The target is Immunity protein 10, a bacterial protein, and the starting design is a 71-residue minibinder. All structures and binding effects described here come from prediction, and none from a laboratory test.

Target sequence: MKIELEIKTINISDNIDDGYKMISFGDNEIEENIENYVIIQRANAFDSQDEKLGMNNYYIEYNDQSNSGYGACEKIVLDNNILDFIFPVKKEIDISEIILKLDLKKYDKEKLINYLQIILGNSFEIKN

Starting design: MYLKKKYNGKVFLFQISKPFNLLRIIVYDENGNKLAGTDRIYLSDFPSEEDVDEFIEEMKKELMEKYAKEN

Predicted structure:
């Protein structure tokens, strides 16, 4: 299944006391009216249990916990205002691709790219 | 980024986040198997952050009690 969202709200959360960084992408300008969302997050530090369980990576979720995973994408590409999450072919996940159409005129693009690189790591690339 | 809790000799891992107006709670067993996650819970339905915190603690207890019994 291929998912495309028109993103109206982007929120970056980097509270040190929480111990993780998170970007939330929502489909409505009013947060209470968001029906479709994507979140990505990464812990600020990993321990040996995180590594043992395969949780020493970013976390991604689309709408609910059934559409979630750690390091679940084959790659993530930002091309202009299109953020494209590409998933490997697997029977366990019915999602093959999530395409987020961003409106970056209202957001600090440089800050967003910085947090994308921090959270997504080596899986993330910029085409331009 | 788990909160580890031990209940009745078993270890549970809780992942909690608050994207936008949502509260997300996911529980895993000690082997990383997802046991459950909450349906959509809206932060605006709570009168205060203290009430949200109390709800989180009660939900953790309920989930641990449920899944400790199934093993």
């Amino acid at each position: 299944m291929k998912i495309e969202l028109e993103i109206k709200t982007i929120n970056i959360s980097d509270n040190i006391d929480d111990g993780y960084k998170m970007i939330s992408f929502g489909d409505n300008e009013i947060e209470e009216n968001i029906e479709n969302y994507v979140i990505i997050q990464r812990a600020n530090a990993f321990d040996s249990q995180d590594e043992k369980l395969g949780m020493n990576n970013y976390y991604i979720e689309y709408n609910d916990q059934s559409n979630s995973g750690y390091g679940a994408c084959e790659k993530i590409v930002l091309d202009n205002n299109i953020l494209d999450f590409i998933f490997p072919v697997k029977k366990e996940i019915d999602i093959s691709e999530i395409i987020l159409k961003l409106d970056l005129k209202k957001y600090d693009k440089e800050k967003l790219i910085n947090y994308l690189q921090i959270i997504l790591g080596n899986s993330f690339e910029i085409k331009n | 980024m788990y909160l580890k809790k031990k209940y009745n000799g078993k270890v549970f891992l809780f992942q909690i986040s608050k994207p936008f107006n949502l509260l997300r709670i996911i529980v895993y067993d000690e082997n990383g198997n997802k046991l459950a996650g909450t349906d959509r819970i809206y932060l605006s339905d709570f009168p205060s952050e203290e009430d949200v915190d109390e709800f989180i603690e009660e939900m953790k207890k309920e989930l641990m009690e449920k899944y400790a019994k199934e093993n």

The binder meets the target through its strands and loops. Its loop from Pro19 to Leu22 lies against target strands and the helix carrying Glu31 and Glu32. Binder Arg24, Lys34 and Arg40 reach polar groups in and around the target's Asn63 to Ser66 loop, while the binder's N-terminus sits near target Gln41 and Met55. Each trial alters the parent, meaning the best design so far.

## Trial 1

Problem: What consequence does P19H + N21F have for binding?

Solution: Predicted binding becomes weaker. In the parent, these loop residues touch target Ile39 and Glu32, respectively. The variant cannot be placed reliably. Losing proline's rigidity or setting a greasy ring beside a glutamate could be responsible, but the two are not tested separately.

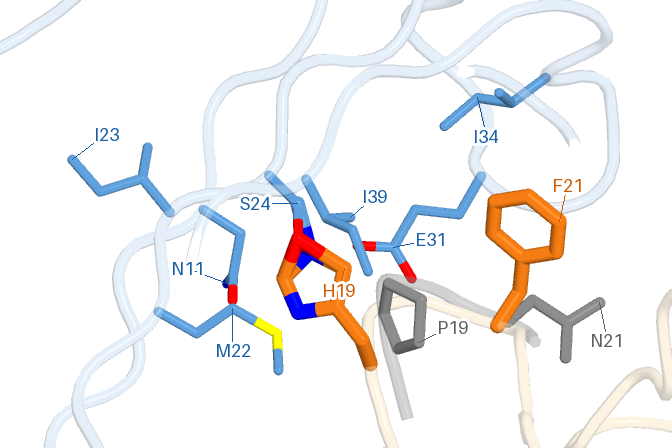
P19H + N21F near target Met22, Glu31 and Ile39, with old side chains gray, new ones orange and target residues blue. The close-ups each come from a single predicted structure, whose polar contacts are dashed; some don't hold up in repeat predictions, and the text doesn't count them.

## Trial 2

Problem: How would you characterise the impact of R40Q on the bound state?

Solution: It is predicted to be destabilised. Binder Arg40, in a loop, hydrogen-bonds to target Asn63 and the backbone of Glu35, and rests against target Tyr37. Glutamine yields no dependable pose, perhaps because it lacks the reach and broad guanidinium tip that link these partners.

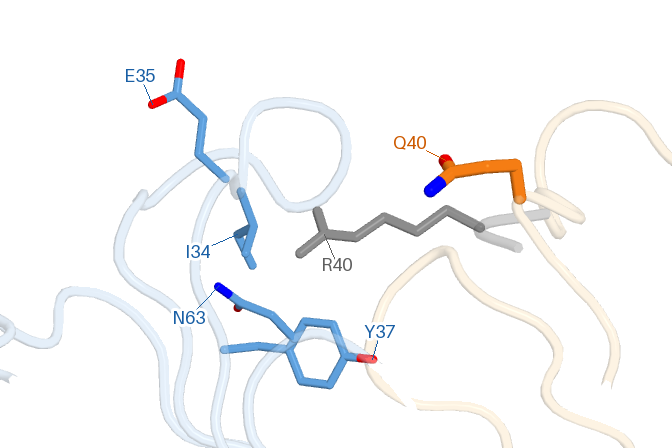
R40Q beside target Glu35, Tyr37 and Asn63.

## Trial 3

Problem: Does the Q15Y variant retain, exceed or fall short of the parent's binding?

Solution: It falls short in the prediction. Gln15, on the binder's second strand, touches target Tyr59 and hydrogen-bonds to Tyr70. With tyrosine the binding position is uncertain; another bulky ring may crowd a spot that suits a slender amide.

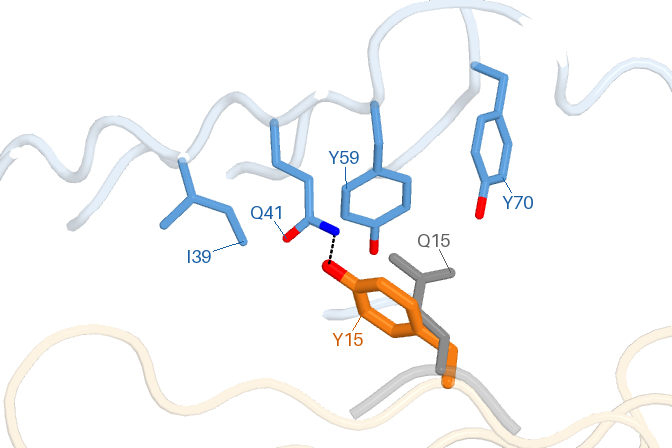
Q15Y near target Gln41, Tyr59 and Tyr70.

## Trial 4

Problem: True or false: I16K + F20L strengthens binding.

Solution: False; predicted binding gets much weaker. Binder Ile16, on the second strand, only grazes target Tyr20. Binder Phe20 nestles among target Thr9, Asn11, Ser24, Phe25, Gly26, Glu31 and Ile34. No convincing complex emerges, and either substitution could be the cause.

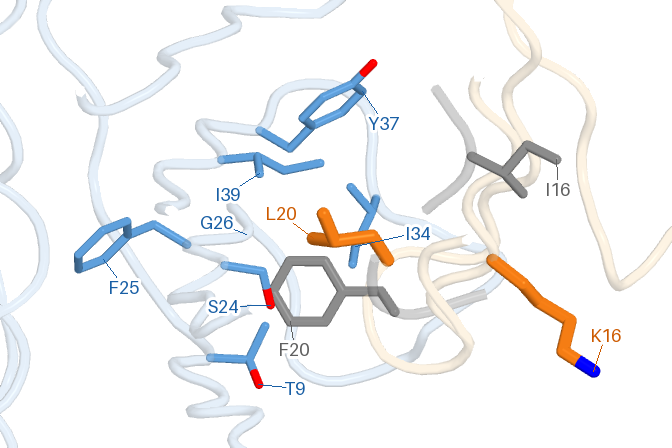
I16K + F20L with target Ser24, Phe25, Ile34 and Ile39.

## Trial 5

Problem: If the R24N variant were built, would it beat the parent?

Solution: Probably not; they are predicted to be about even. Arg24, on the binder's third strand, forms a salt bridge with target Glu61 and hydrogen bonds with target Tyr37 and Gln65. Asparagine still hydrogen-bonds to Tyr37 and Glu61, although binder Gly37 loses its bond to target Gln65 and Arg40 its bond to Asn63. A neutral polar group apparently suffices here. The parent stays.

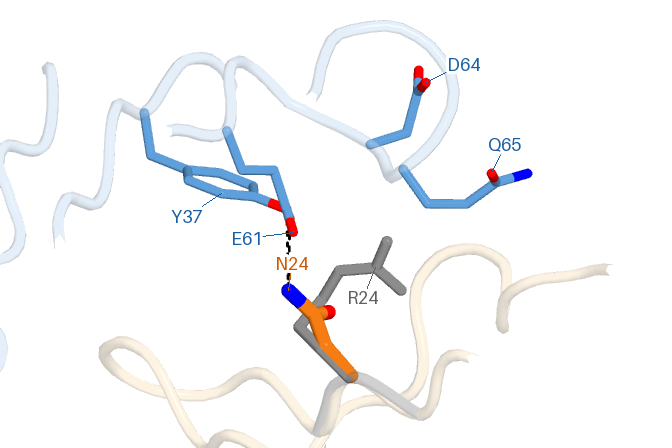
R24N among target Tyr37, Glu61, Asp64 and Gln65.

## Trial 6

Problem: Summarise the binding consequence of F20L + K34E.

Solution: Greatly reduced predicted binding, with no trustworthy pose. Besides removing the Phe20 ring, this replaces a binder loop lysine that hydrogen-bonds to target Ser68 and the backbone of Gln65. Glutamate cannot donate such bonds and brings negative charge to an acidic surface, but its share of the loss is unknown.

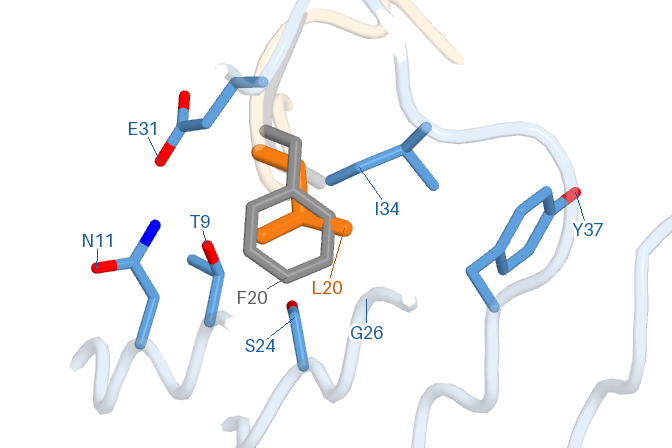
F20L with target Thr9, Ser24, Glu31 and Ile34.

## Trial 7

Problem: What does I26L + D51E do to binding?

Solution: Predicted binding becomes stronger. On the binder's third strand, Ile26 touches target Gln65, whereas leucine also reaches Tyr59. Binder Lys34 gains a hydrogen bond to the target's Ser68 backbone, while Arg24 and Gly37 lose theirs to Gln65. Position 51, in the binder's helix, makes no lasting contact before or after. Leucine's different branching may fit better, though neither substitution is isolated. Both pass into the new parent.

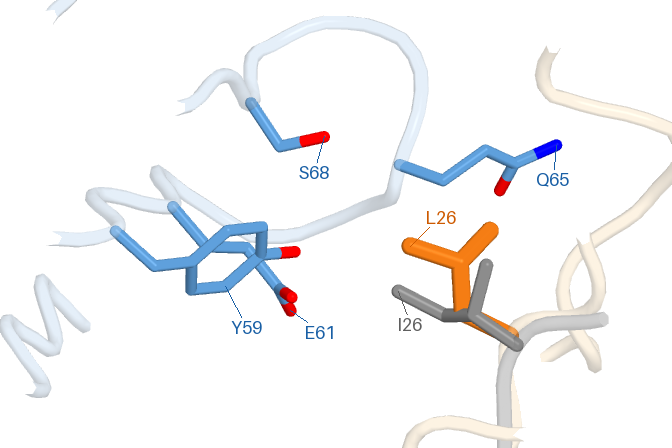
I26L beside target Tyr59, Glu61, Gln65 and Ser68.

## Trial 8

Problem: How does F20L alone affect the bound state?

Solution: It is strongly destabilised in the prediction. Leucine keeps target Ser24, Glu31 and Ile34 but loses Thr9, Asn11, Phe25 and Gly26. Small gains, such as binder Pro19 meeting target Met22, do not compensate. Hydrophobicity seems insufficient without a broad, flat ring, and this substitution could account for much of the loss in trials 4 and 6.

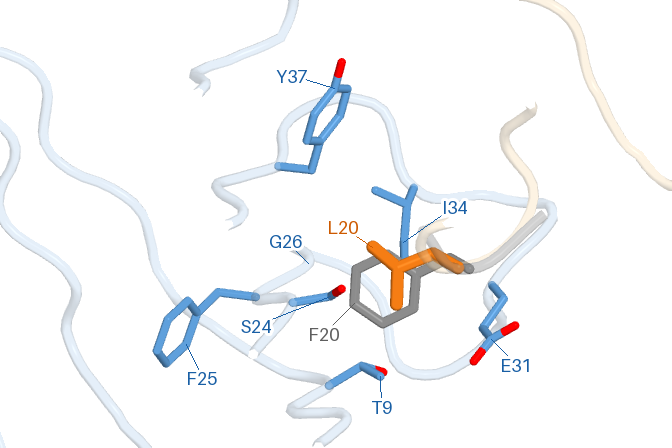
F20L among target Ser24, Phe25, Gly26 and Ile34.

## Trial 9

Problem: Determine whether I16R retains, exceeds or falls short of the parent's binding.

Solution: It is predicted to fall far short, and no reliable pose results. Binder Ile16 hardly meets the target, so contacts do not explain this. A charged residue may disturb the binder's own strand packing, which could also apply to the lysine of trial 4.

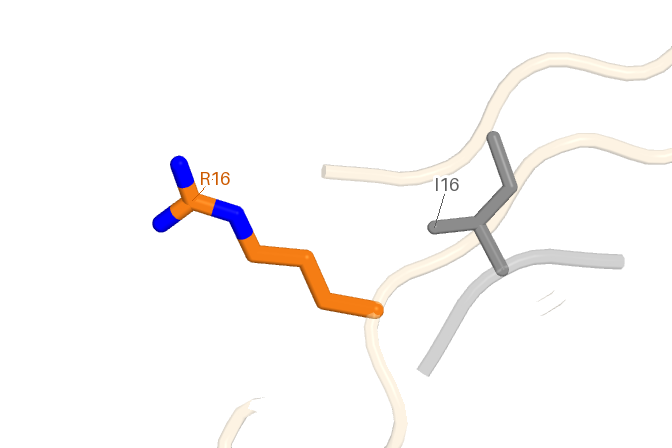
I16R laid onto the parent's pose, with no target residue close enough to draw.

## Trial 10

Problem: True or false: L26K + R40H improves binding.

Solution: False; modelled binding is much weaker, and the placement is uncertain. Lysine puts a charge where binder Leu26 meets target Tyr59 and Gln65. Histidine is probably too short to span target Glu35 and Asn63 as Arg40 does. Either or both may contribute.

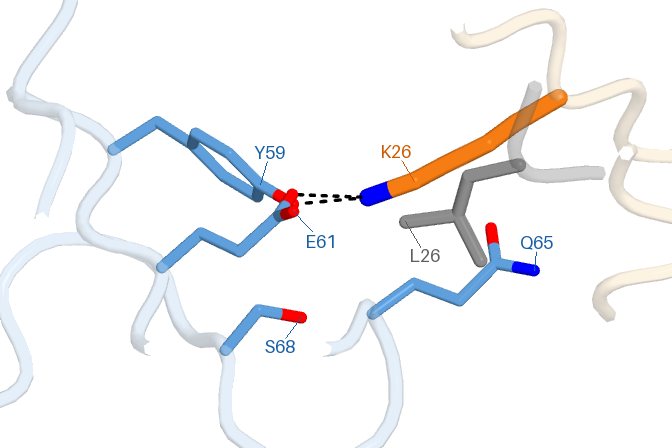
L26K near target Tyr59, Glu61 and Gln65.

## Trial 11

Problem: Would F20A + N31M, once built, outperform the parent?

Solution: Probably not; it is predicted to fall far short. Alanine leaves only a methyl group in place of the binder's Phe20 ring, while loop residue Asn31 merely brushes target Leu53 in the parent. No credible pose is found. The missing ring is the likelier cause, though N31M is untested alone.

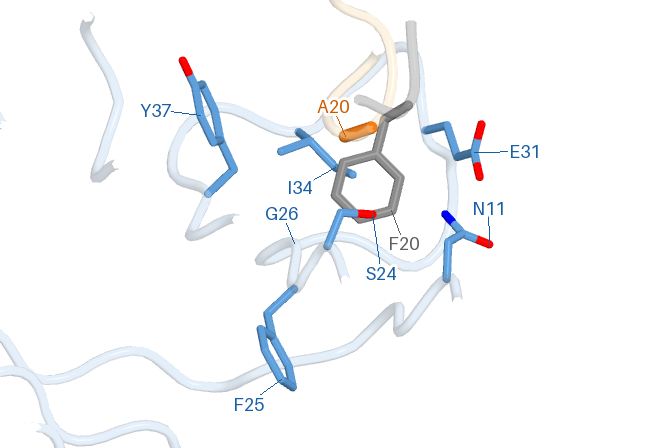
F20A facing target Asn11, Ser24, Phe25 and Ile34.

## Trial 12

Problem: Sum up the effect of F20M on binding.

Solution: Sharply reduced predicted binding. Methionine keeps most of phenylalanine's neighbours, exchanging target Thr9 for Tyr37. Elsewhere, binder Tyr2 gains contact with target Gln49, while Arg24 loses its bond to target Tyr37 and Leu26 leaves Tyr59. Touching similar residues is not enough: a flexible chain probably fills this space less snugly than a rigid ring.

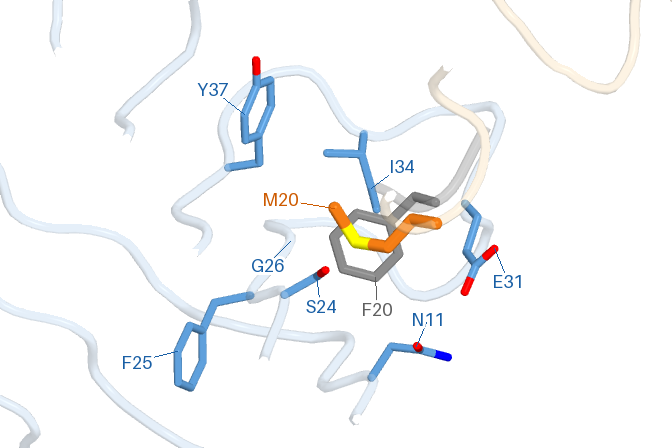
F20M among target Asn11, Phe25, Ile34 and Tyr37.

## Trial 13

Problem: What consequence does G37Y have for binding?

Solution: Binding is expected to become stronger. Gly37, on the binder's fourth strand, scarcely reaches target Gln65, whereas tyrosine lies against both Gln65 and Ser66. Binder Arg24 regains its hydrogen bond to Gln65 and the Ile25 backbone adds another, although Leu26 loses target Tyr59. The ring plausibly fills vacant space and steadies this target loop. G37Y joins the parent.

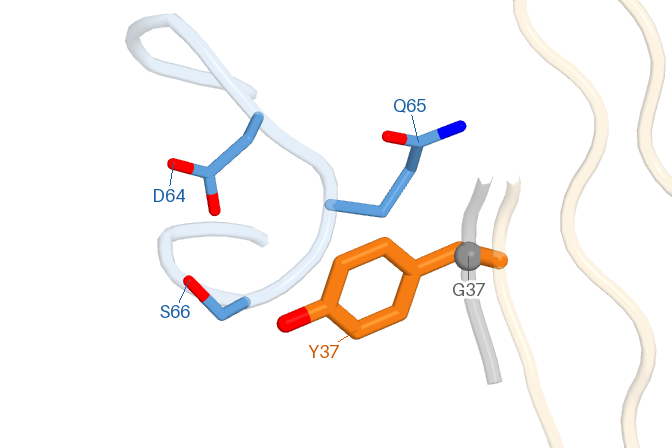
G37Y beside target Asp64, Gln65 and Ser66.

## Trial 14

Problem: How would you characterise the impact of F20L on this parent's bound state?

Solution: It is predicted to be greatly destabilised. Leucine touches only target Ser24, Ile34 and Tyr37. Binder Lys4 gains a salt bridge with target Asp47, but Met1 loses target Tyr20, Gln41 and Tyr59. The binder's new tyrosine evidently cannot make up for the Phe20 ring.

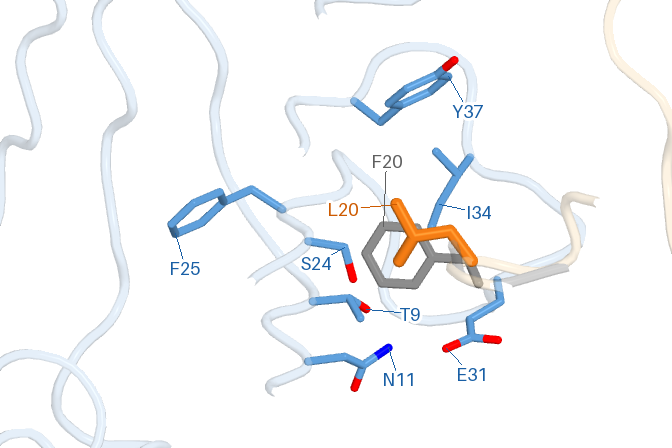
F20L in the G37Y parent, with target Ser24, Ile34 and Tyr37.

## Trial 15

Problem: Does R40K retain, exceed or fall short of the parent's binding?

Solution: It falls far short in the prediction. Binder Arg40 now hydrogen-bonds to the backbones of target Glu35 and Asn63 and leans on target Tyr37. Lysine manages just a glancing contact with Glu35. Since the charge is preserved, the flat guanidinium group and its spread of hydrogen-bond donors appear to be what matters.

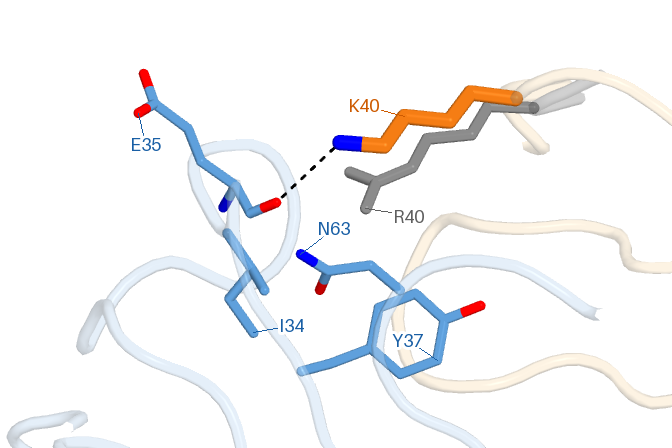
R40K near target Glu35, Tyr37 and Asn63.

## Trial 16

Problem: True or false: F20L + K61E strengthens binding.

Solution: False; computed binding gets much weaker. Leucine again reaches only target Ser24, Ile34 and Tyr37, and binder Met1 loses target Gln41, Tyr59 and Tyr70. Position 61, in the binder's helix, stays clear of the target with either residue. The loss resembles that of F20L alone, with no sign of rescue by K61E.

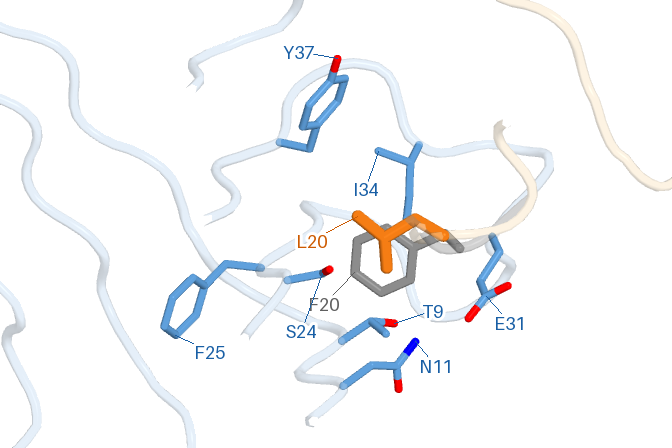
F20L with target Asn11, Ser24, Ile34 and Tyr37.

## What the predictions favor

The best design, from trial 13, carries I26L + G37Y + D51E. It is predicted to bind far better than the start, with a confidently modelled interface.

Final design: MYLKKKYNGKVFLFQISKPFNLLRILVYDENGNKLAYTDRIYLSDFPSEEEVDEFIEEMKKELMEKYAKEN

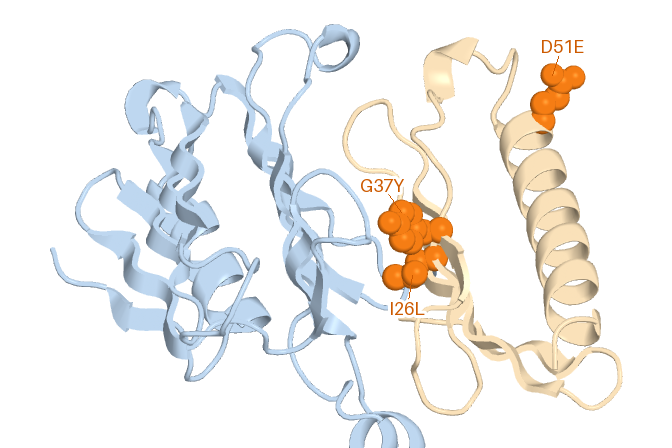
The final complex, with the target pale blue, the binder pale orange and side chains that differ from the start as orange spheres.

The predictions favor phenylalanine at binder position 20, against target Ser24, Phe25, Gly26 and Ile34, and arginine at 40, bridging target Glu35 and Asn63. Even conservative replacements, leucine or methionine for the first and lysine for the second, lower predicted binding sharply.

Around target Gln65, they favor tyrosine at binder position 37 and leucine at 26, the latter supported only together with D51E. Position 24 accepts arginine or asparagine, both of which hydrogen-bond to the target. At 15, glutamine is preferred to tyrosine, and arginine at 16 is best avoided. Combined substitutions give weaker grounds for keeping binder Pro19, Asn21 and Lys34 and for avoiding lysine at 16 or 26.